Target sequence: MTDSYYELIDDADPLGEKFAATDLVRGTWSASIQHGAPVSALLVRALQRCAWREDTRLSRVVVDLIGAVPADGDLWVSSRIERGGKQIELVSAELAAPGPDGRPRTVARASGWRLGRVCLM

Starting binder sequence: QLQLVESGGGLVQPGGSLRLSCEASGFIFNIVFMGWYRQAPGKQRELVAFIDSNGRTYYADSVKGRFTISRDNAKNTVYLQMNSLRPEDTAIYYCATLVEAPDNPFRFILYWGKGTPVTVSS

In silico complex, binder last:
């Protein structure tokens, strides 16, 4: 997913992991705006990586497209634990892209529950 | 309520082929895409392929040229043809469906199936 559609440029940026879309996304789809499916996949990756614990799985994910995600330019992805817990965690992620003034602004967000494997019985 | 039923997983030798299918049933709003993720033991779930409502497809680099995703819109079914399978393709494969929320056209819900195991070994 990330190696094919997005390249990680910087993992120490203050706004989160910084990505560039690859030609695969842009050339394959020809749109000036990214399709929601790659955007959703990038956000799901962020939800899973946020303080990852192998004894959990990501369940029920909601993705909100707040604005257009440009096909060109830098992207920033951040994530955090909204509500921690041993068996149930609420995780969120945000995607920022340069706005018309060039300043990063959030254009999509996701949230998901991360469940312990025993809790899923 | 949306239900996803996967089938077609199993044990196969390297170089072999499998065809996965996933049918979405129940109360379905606008489906934006259908696709497949996979999760190998000890690893994070990763996107394998998806196809949107217009027939546009996306593939992970590791499967490009070997896997083909297709969709039967009349049946709300997605297929993953997996050829030239390698041991590193061993994982639980999860059907995924991104659905537009009925009350907010900018909100989407990603549903997952229970998964179908695929093992590629001699």
């Amino acid at each position: 997913m990330t190696d094919s559609y997005y390249e990680l440029i910087d993992d120490a940026d203050p706004l989160g992991e910084k990505f560039a879309a690859t030609d695969l996304v842009r050339g394959t789809w020809s749109a000036s705006i990214q399709h929601g499916a790659p955007v959703s996949a990038l956000l799901v990756r962020a939800l899973q990586r946020c303080a990852w614990r192998e004894d959990t799985r990501l369940s029920r994910v909601v993705v909100d497209l707040i604005g257009a995600v440009p096909a060109d330019g830098d992207l920033w992805v951040s994530s955090r634990i909204e509500r921690g817990g041993k068996q149930i965690e609420l995780v969120s992620a945000e995607l920022a892209a340069p706005g018309p003034d060039g300043r990063p602004r959030t254009v999509a967000r996701a949230s998901g529950w991360r469940l312990g494997r025993v809790c899923l019985m | 309520q949306l239900q996803l039923v996967e089938s077609g997983g199993g044990l196969v030798q390297p170089g072999g082929s499998l065809r996965l299918s996933c049918e979405a049933s129940g109360f379905i709003f606008n489906i934006v895409f259908m696709g497949w993720y996979r999760q190998a033991p000890g690893k994070q779930r990763e996107l394998v392929a998806f196809i949107d409502s217009n027939g546009r497809t996306y593939y992970a680099d590791s499967v490009k040229g070997r896997f083909t995703i297709s969709r039967d819109n009349a049946k709300n079914t997605v297929y993953l043809q997996m050829n030239s399978l390698r041991p590193e393709d061993t994982a639980i494969y999860y059907c995924a469906t991104l659905v537009e929320a009925p009350d907010n056209p900018f909100r989407f819900i990603l549903y997952w199936g229970k998964g179908t195991p695929v093992t590629v070994s001699s």

The target is an acyl-CoA thioesterase-like N-terminal HotDog domain-containing protein from Mycobacteriaceae. Its site includes strand residues V61 to L65, helix residues such as A37, S40 and V44, and loops around Y5, R26 and H35. The binder is a nanobody, numbered sequentially along its chain rather than by an antibody scheme. All structures and shifts in binding here are computed, not measured. Each mutant is built on, and compared with, the best design so far, called the working design.

We begin with F50R/R56K in the binder's CDR2. The starting design has no reliable placement on the target, so neither old residue has contacts we can assign. The predicted binding call is a loss. The mutant cannot be placed reliably either, which leaves the result unexplained, and both changes are dropped.

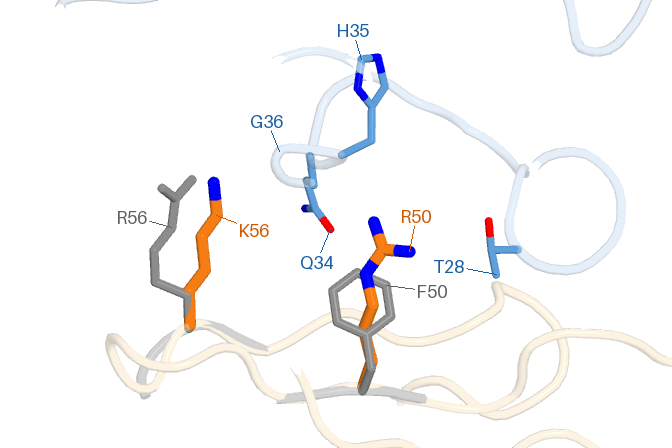
F50R/R56K near target T28, Q34, H35 and G36, with the old binder laid onto the new pose, old side chains gray, new ones orange and target residues blue. Each close-up shows one of several predicted models, with close polar atoms joined by dashes; the discussion ignores those that don't recur across predictions.

F106L replaces an aromatic ring in CDR3, its partners likewise unknown, with a smaller aliphatic side chain. Modelled binding after F106L is stronger, and this becomes the working design. A defined pose emerges, with a backbone hydrogen bond between binder L106 and target L65. Phenylalanine has the same backbone groups, so leucine may help indirectly, by letting the loop settle against the target strand.

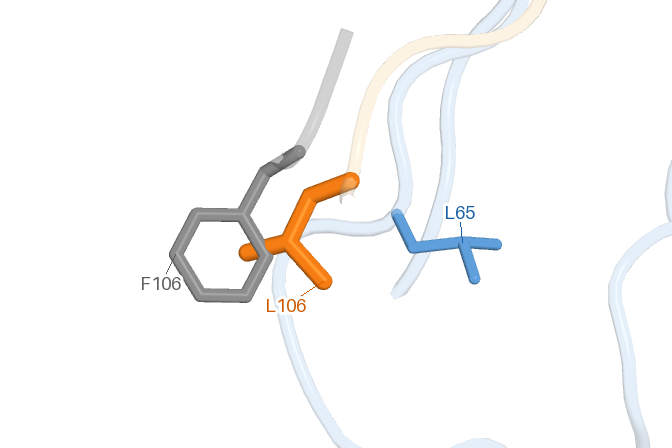
F106L beside target L65.

R56D reverses the charge of a CDR2 residue that lightly brushes target D23, L24 and R26 to T28. When R56D is applied, contact with the target is expected to weaken sharply, so R56 stays. The mutant has no dependable pose. Aspartate may be too short to reach this stretch, and its charge could be repelled by target D23.

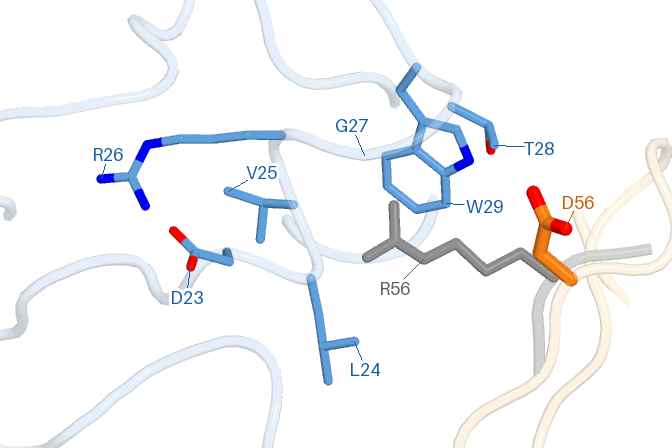
R56D laid onto the earlier design's pose, with target D23 through W29.

Y58I alters a CDR2 tyrosine that rests against target Y5. The change is predicted to render the binder less potent at binding the target, and it is discarded. Again the pose becomes uncertain. A branched aliphatic side chain probably cannot stand in for tyrosine's flat ring and polar tip.

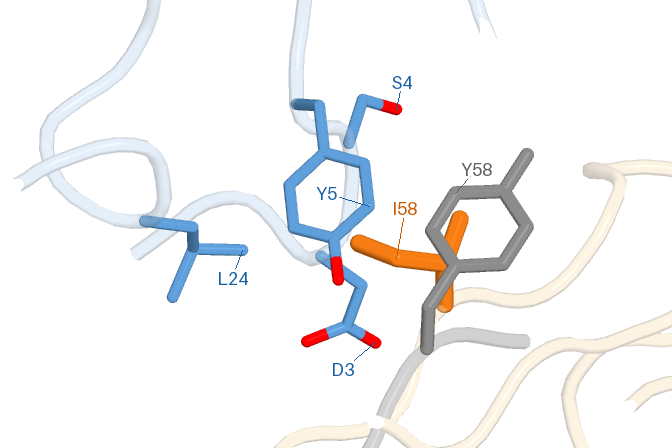
Y58I with target D3, S4, Y5 and L24.

In F33M/E100D, the old F33 of CDR1 lies against target A37, while E100 of CDR3 has no lasting partner. For this mutant, the modelled interface binds far worse, and neither change is kept. No trustworthy pose remains. Disturbed packing at target A37 is a possible cause, but the two effects cannot be separated.

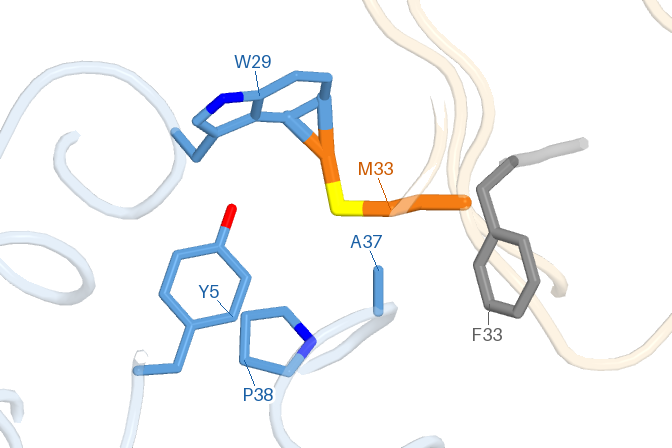
F33M with target Y5, W29, A37 and P38.

I28T/E100Q changes a CDR1 and a CDR3 residue, neither in steady contact with the target. The pair is expected to raise affinity, and it joins the working design. The new residues also lack steady contacts, but binder Q44 now meets target R49, and binder Y111 meets target R60. Removing a hydrophobic side chain and a negative charge may shift how the binder sits, though neither change can take the credit alone.

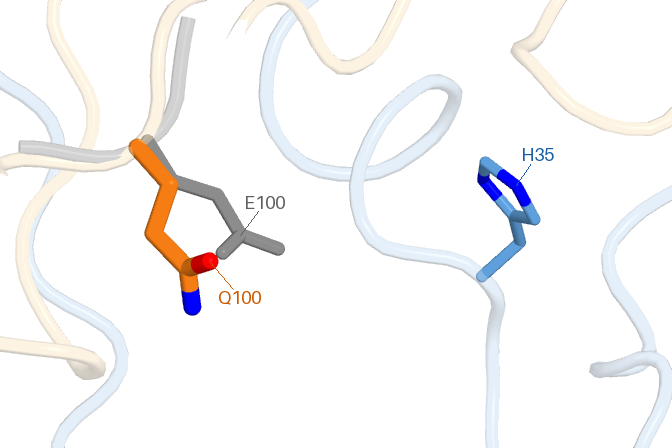
E100Q with target H35.

V99L enlarges a CDR3 side chain that has no regular contact with the target. The computed binding call is essentially no change, so V99 stays. L99 finds no partner either. Elsewhere, binder F50 gains packing against target H35 and P38, and binder Y58 against target L24, a reminder that extra contacts need not improve a prediction.

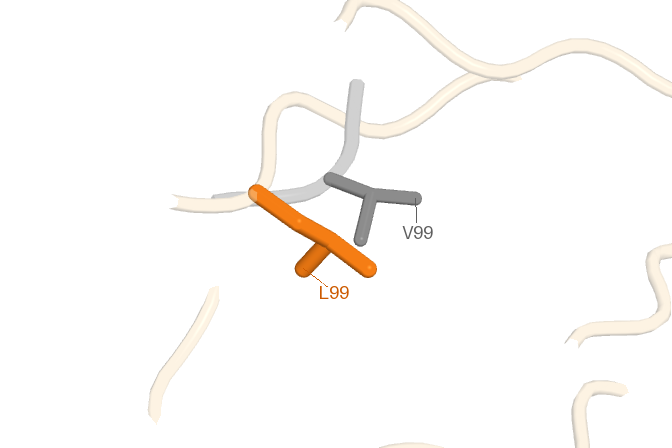
V99L, with no target residue close enough to be drawn.

Y58F removes only the hydroxyl from a tyrosine that now touches target S4 and Y5. Predicted binding after Y58F is weaker, and tyrosine is retained. F58 still touches target Y5 but trades S4 for H35, A37 and P38. Since isoleucine also fell short, the hydroxyl seems to matter, perhaps by suiting the ring to the target's polar N-terminal segment.

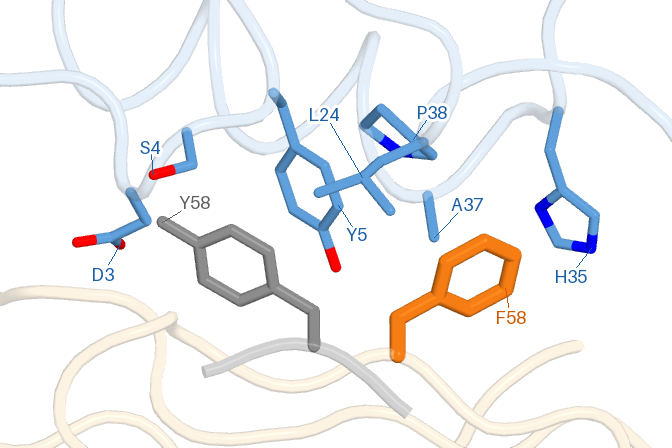
Y58F among target S4, Y5, H35, A37 and P38.

F50Y/F108V alters two phenylalanines. Binder F50 sits against target A37, while F108 in CDR3 covers target L65 and hydrogen-bonds, backbone to backbone, with target V63. With both applied, modelled contact with the target weakens, and the pair is set aside. Y50 keeps target A37 and adds packing and a hydrogen bond with target Y5. V108 keeps the backbone bond but leans on target V63 instead of L65. Losing that ring may cost more than the new hydrogen bond returns.

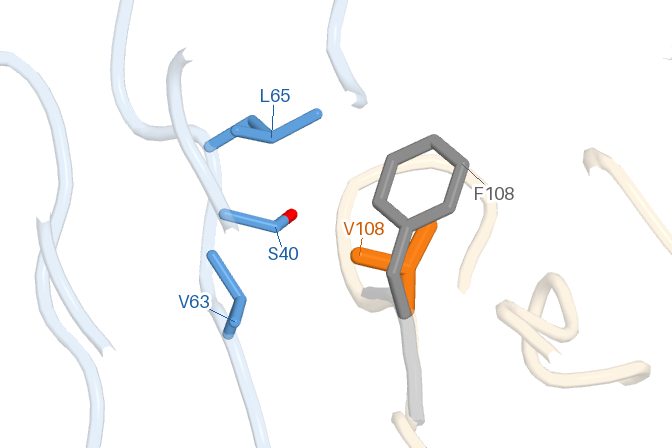
F108V with target S40, V63 and L65.

F33L/L106D replaces the ring on target A37 and the leucine whose backbone pairs with target L65. Together they render the binder far less potent in the prediction, and both are dropped. The pose is different: L33 still touches target A37, but D106 packs against target L8, bonds to its backbone and forms a salt bridge with target R45. A negative charge may draw CDR3 away from the strand, although L106D is not tested alone.

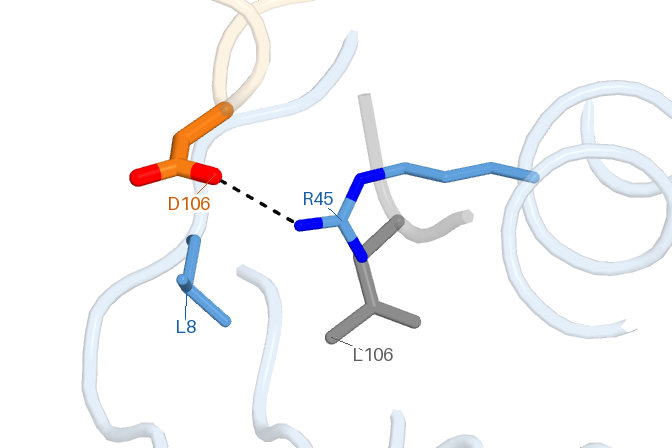
L106D with target L8 and R45, the old binder laid onto the new pose.

Y58V/L110D changes the tyrosine against target S4 and Y5, and a CDR3 leucine that shares a backbone hydrogen bond with target V61. This mutant's interface is predicted to bind much worse, so the working design stands. No reliable pose is found. Either change could be responsible: position 58 has already resisted substitution, and aspartate is a poor strand former that is costly to bury.

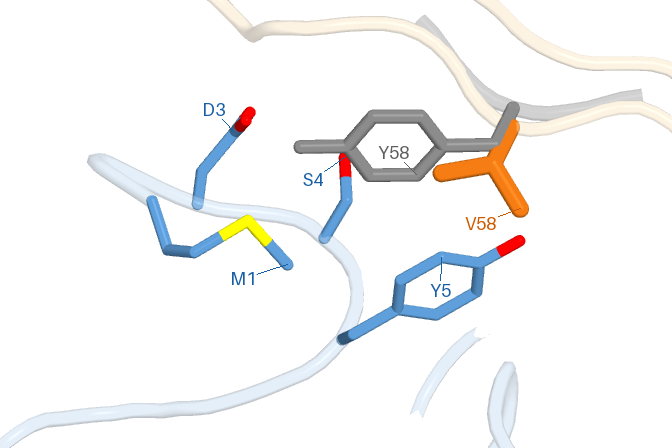
Y58V laid onto the earlier design's pose, with target M1, D3, S4 and Y5.

L106K/L110F replaces the leucines whose backbones bond to target L65 and V61, respectively. The pair is expected to lower affinity, and both leucines stay. The backbone bonds survive, while K106 packs against target L65 and F110 against target S40 and V44. These contacts do not explain the loss, though a charge beside a hydrophobic residue or a crowded ring could contribute.

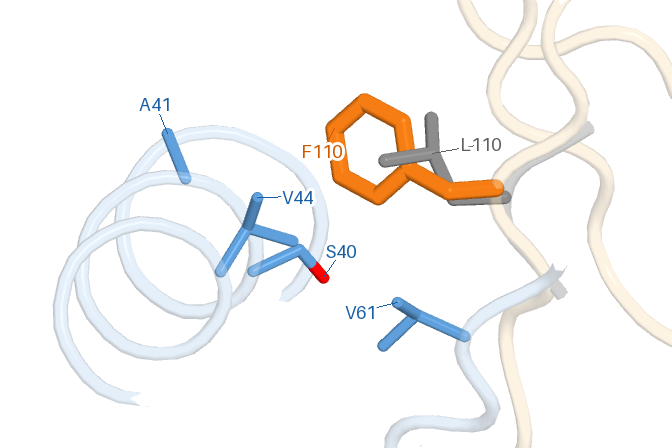
L110F with target S40, A41, V44 and V61.

F108T puts a small polar residue in place of the phenylalanine that covers target L65 and bonds to the backbone of target V63. The predicted binding call is a large loss, so F108 remains. T108 preserves the backbone bond but gives up the packing. Farther away, binder Q44 loses target R49 and binder W112 loses target V44. Together with the valine mutant, this suggests that a large hydrophobic side chain here steadies the wider interface.

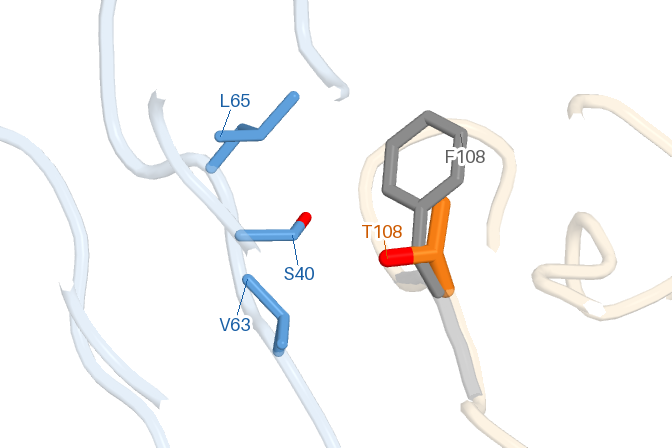
F108T with target S40, V63 and L65.

In F29S/D52E, the old F29 of CDR1 has no consistent target contact, while D52 of CDR2 touches and hydrogen-bonds to target H35. Computed binding after these changes is stronger, and both are carried forward. S29 has no steady partner, and E52 only grazes target Y5, H35 and A37. However, binder L106 now packs against target L65, and binder L110 against target V44. Releasing the hydrogen bond may let CDR3 seat more closely, but an indirect effect of F29S is also possible.

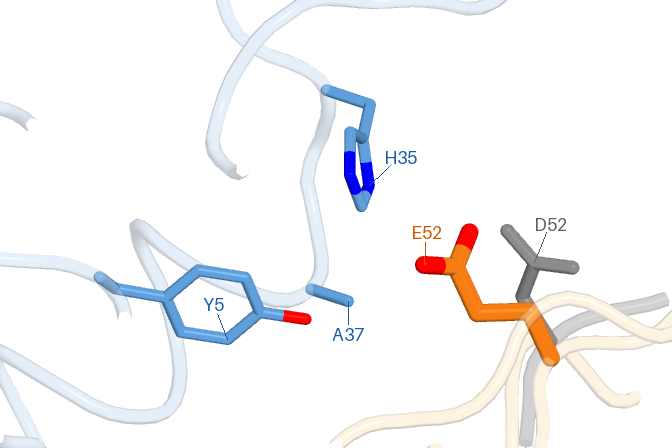
D52E with target Y5, H35 and A37.

F33L/L110M alters the ring on target A37 and the leucine that touches target V44 and bonds to the backbone of target V61. When the pair is applied, predicted binding persists about unchanged, and the working design is kept. The new residues preserve those contacts. Binder L98 gains packing against target A37, while binder W112 loses a hydrogen bond to the backbone of target L58. Both changes appear tolerated, which points to L106D as the likelier cause of the earlier F33L/L106D loss.

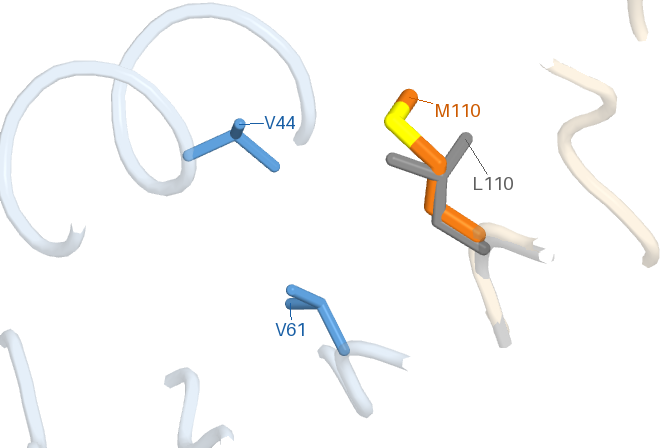
L110M with target V44 and V61.

R56Y/L98N replaces an arginine that now hydrogen-bonds to the backbone of target L24 and R26, and a CDR3 leucine lying against target S40. The pair is expected to lower affinity and is not adopted. Y56 merely skims target L24, G27 and T28, and N98 hardly reaches target S40, although binder R107 gains packing against target D64. Losing arginine's long reach to the backbone would fit the R56D result, but L98N may share the blame.

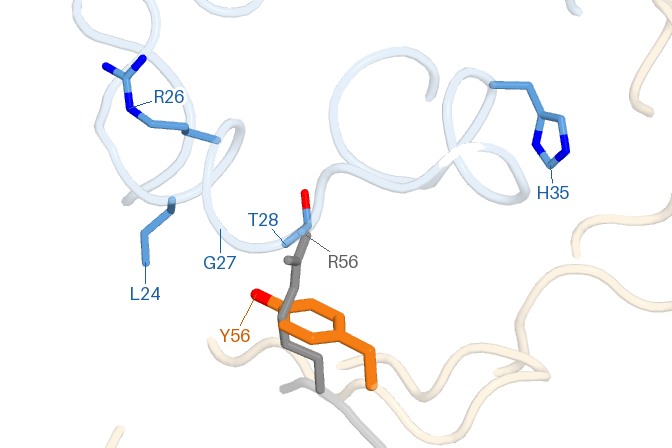
R56Y with target L24, R26, G27, T28 and H35.

The best design overall carries I28T/F29S/D52E/E100Q/F106L. It is predicted to bind far better than the start, with moderate confidence in the modelled interface.

Final binder sequence: QLQLVESGGGLVQPGGSLRLSCEASGFTSNIVFMGWYRQAPGKQRELVAFIESNGRTYYADSVKGRFTISRDNAKNTVYLQMNSLRPEDTAIYYCATLVQAPDNPLRFILYWGKGTPVTVSS

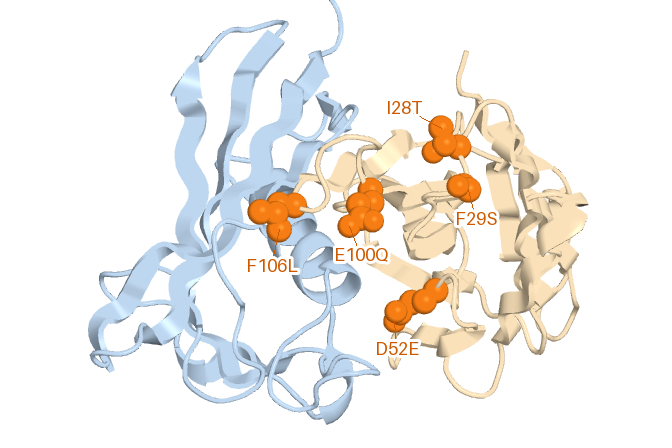
The whole final complex, with the target pale blue, the binder pale orange and side chains that differ from the start as orange spheres.

The predictions favor a binder whose CDR3 pairs with the target strand, with L106, F108 and L110 hydrogen-bonded to the backbone of target L65, V63 and V61. Between them, binder R107 forms a salt bridge with target D64, and binder I109, along with Y111, lies against target R60. The framework contributes too: Y37 and W112 meet target V44, and Q44 meets target R49 and W52.

Backbone pairing alone does not appear sufficient. The favored binder side chains are leucine at 106, a large hydrophobic ring at 108, and leucine or probably methionine at 110. Outside CDR3, the predictions prefer arginine at 56 to reach the target backbone, tyrosine with its hydroxyl at 58, and phenylalanine or probably leucine at 33 over target A37. The binder pairs T28 with Q100 and S29 with E52 are supported only as pairs.

The changes to avoid, by these predictions, are a small residue at binder position 108, aspartate at 56, and a purely hydrophobic side chain at 58. Evidence from paired changes also argues against a charge at 106 or aspartate at 110, where the binder faces hydrophobic target residues.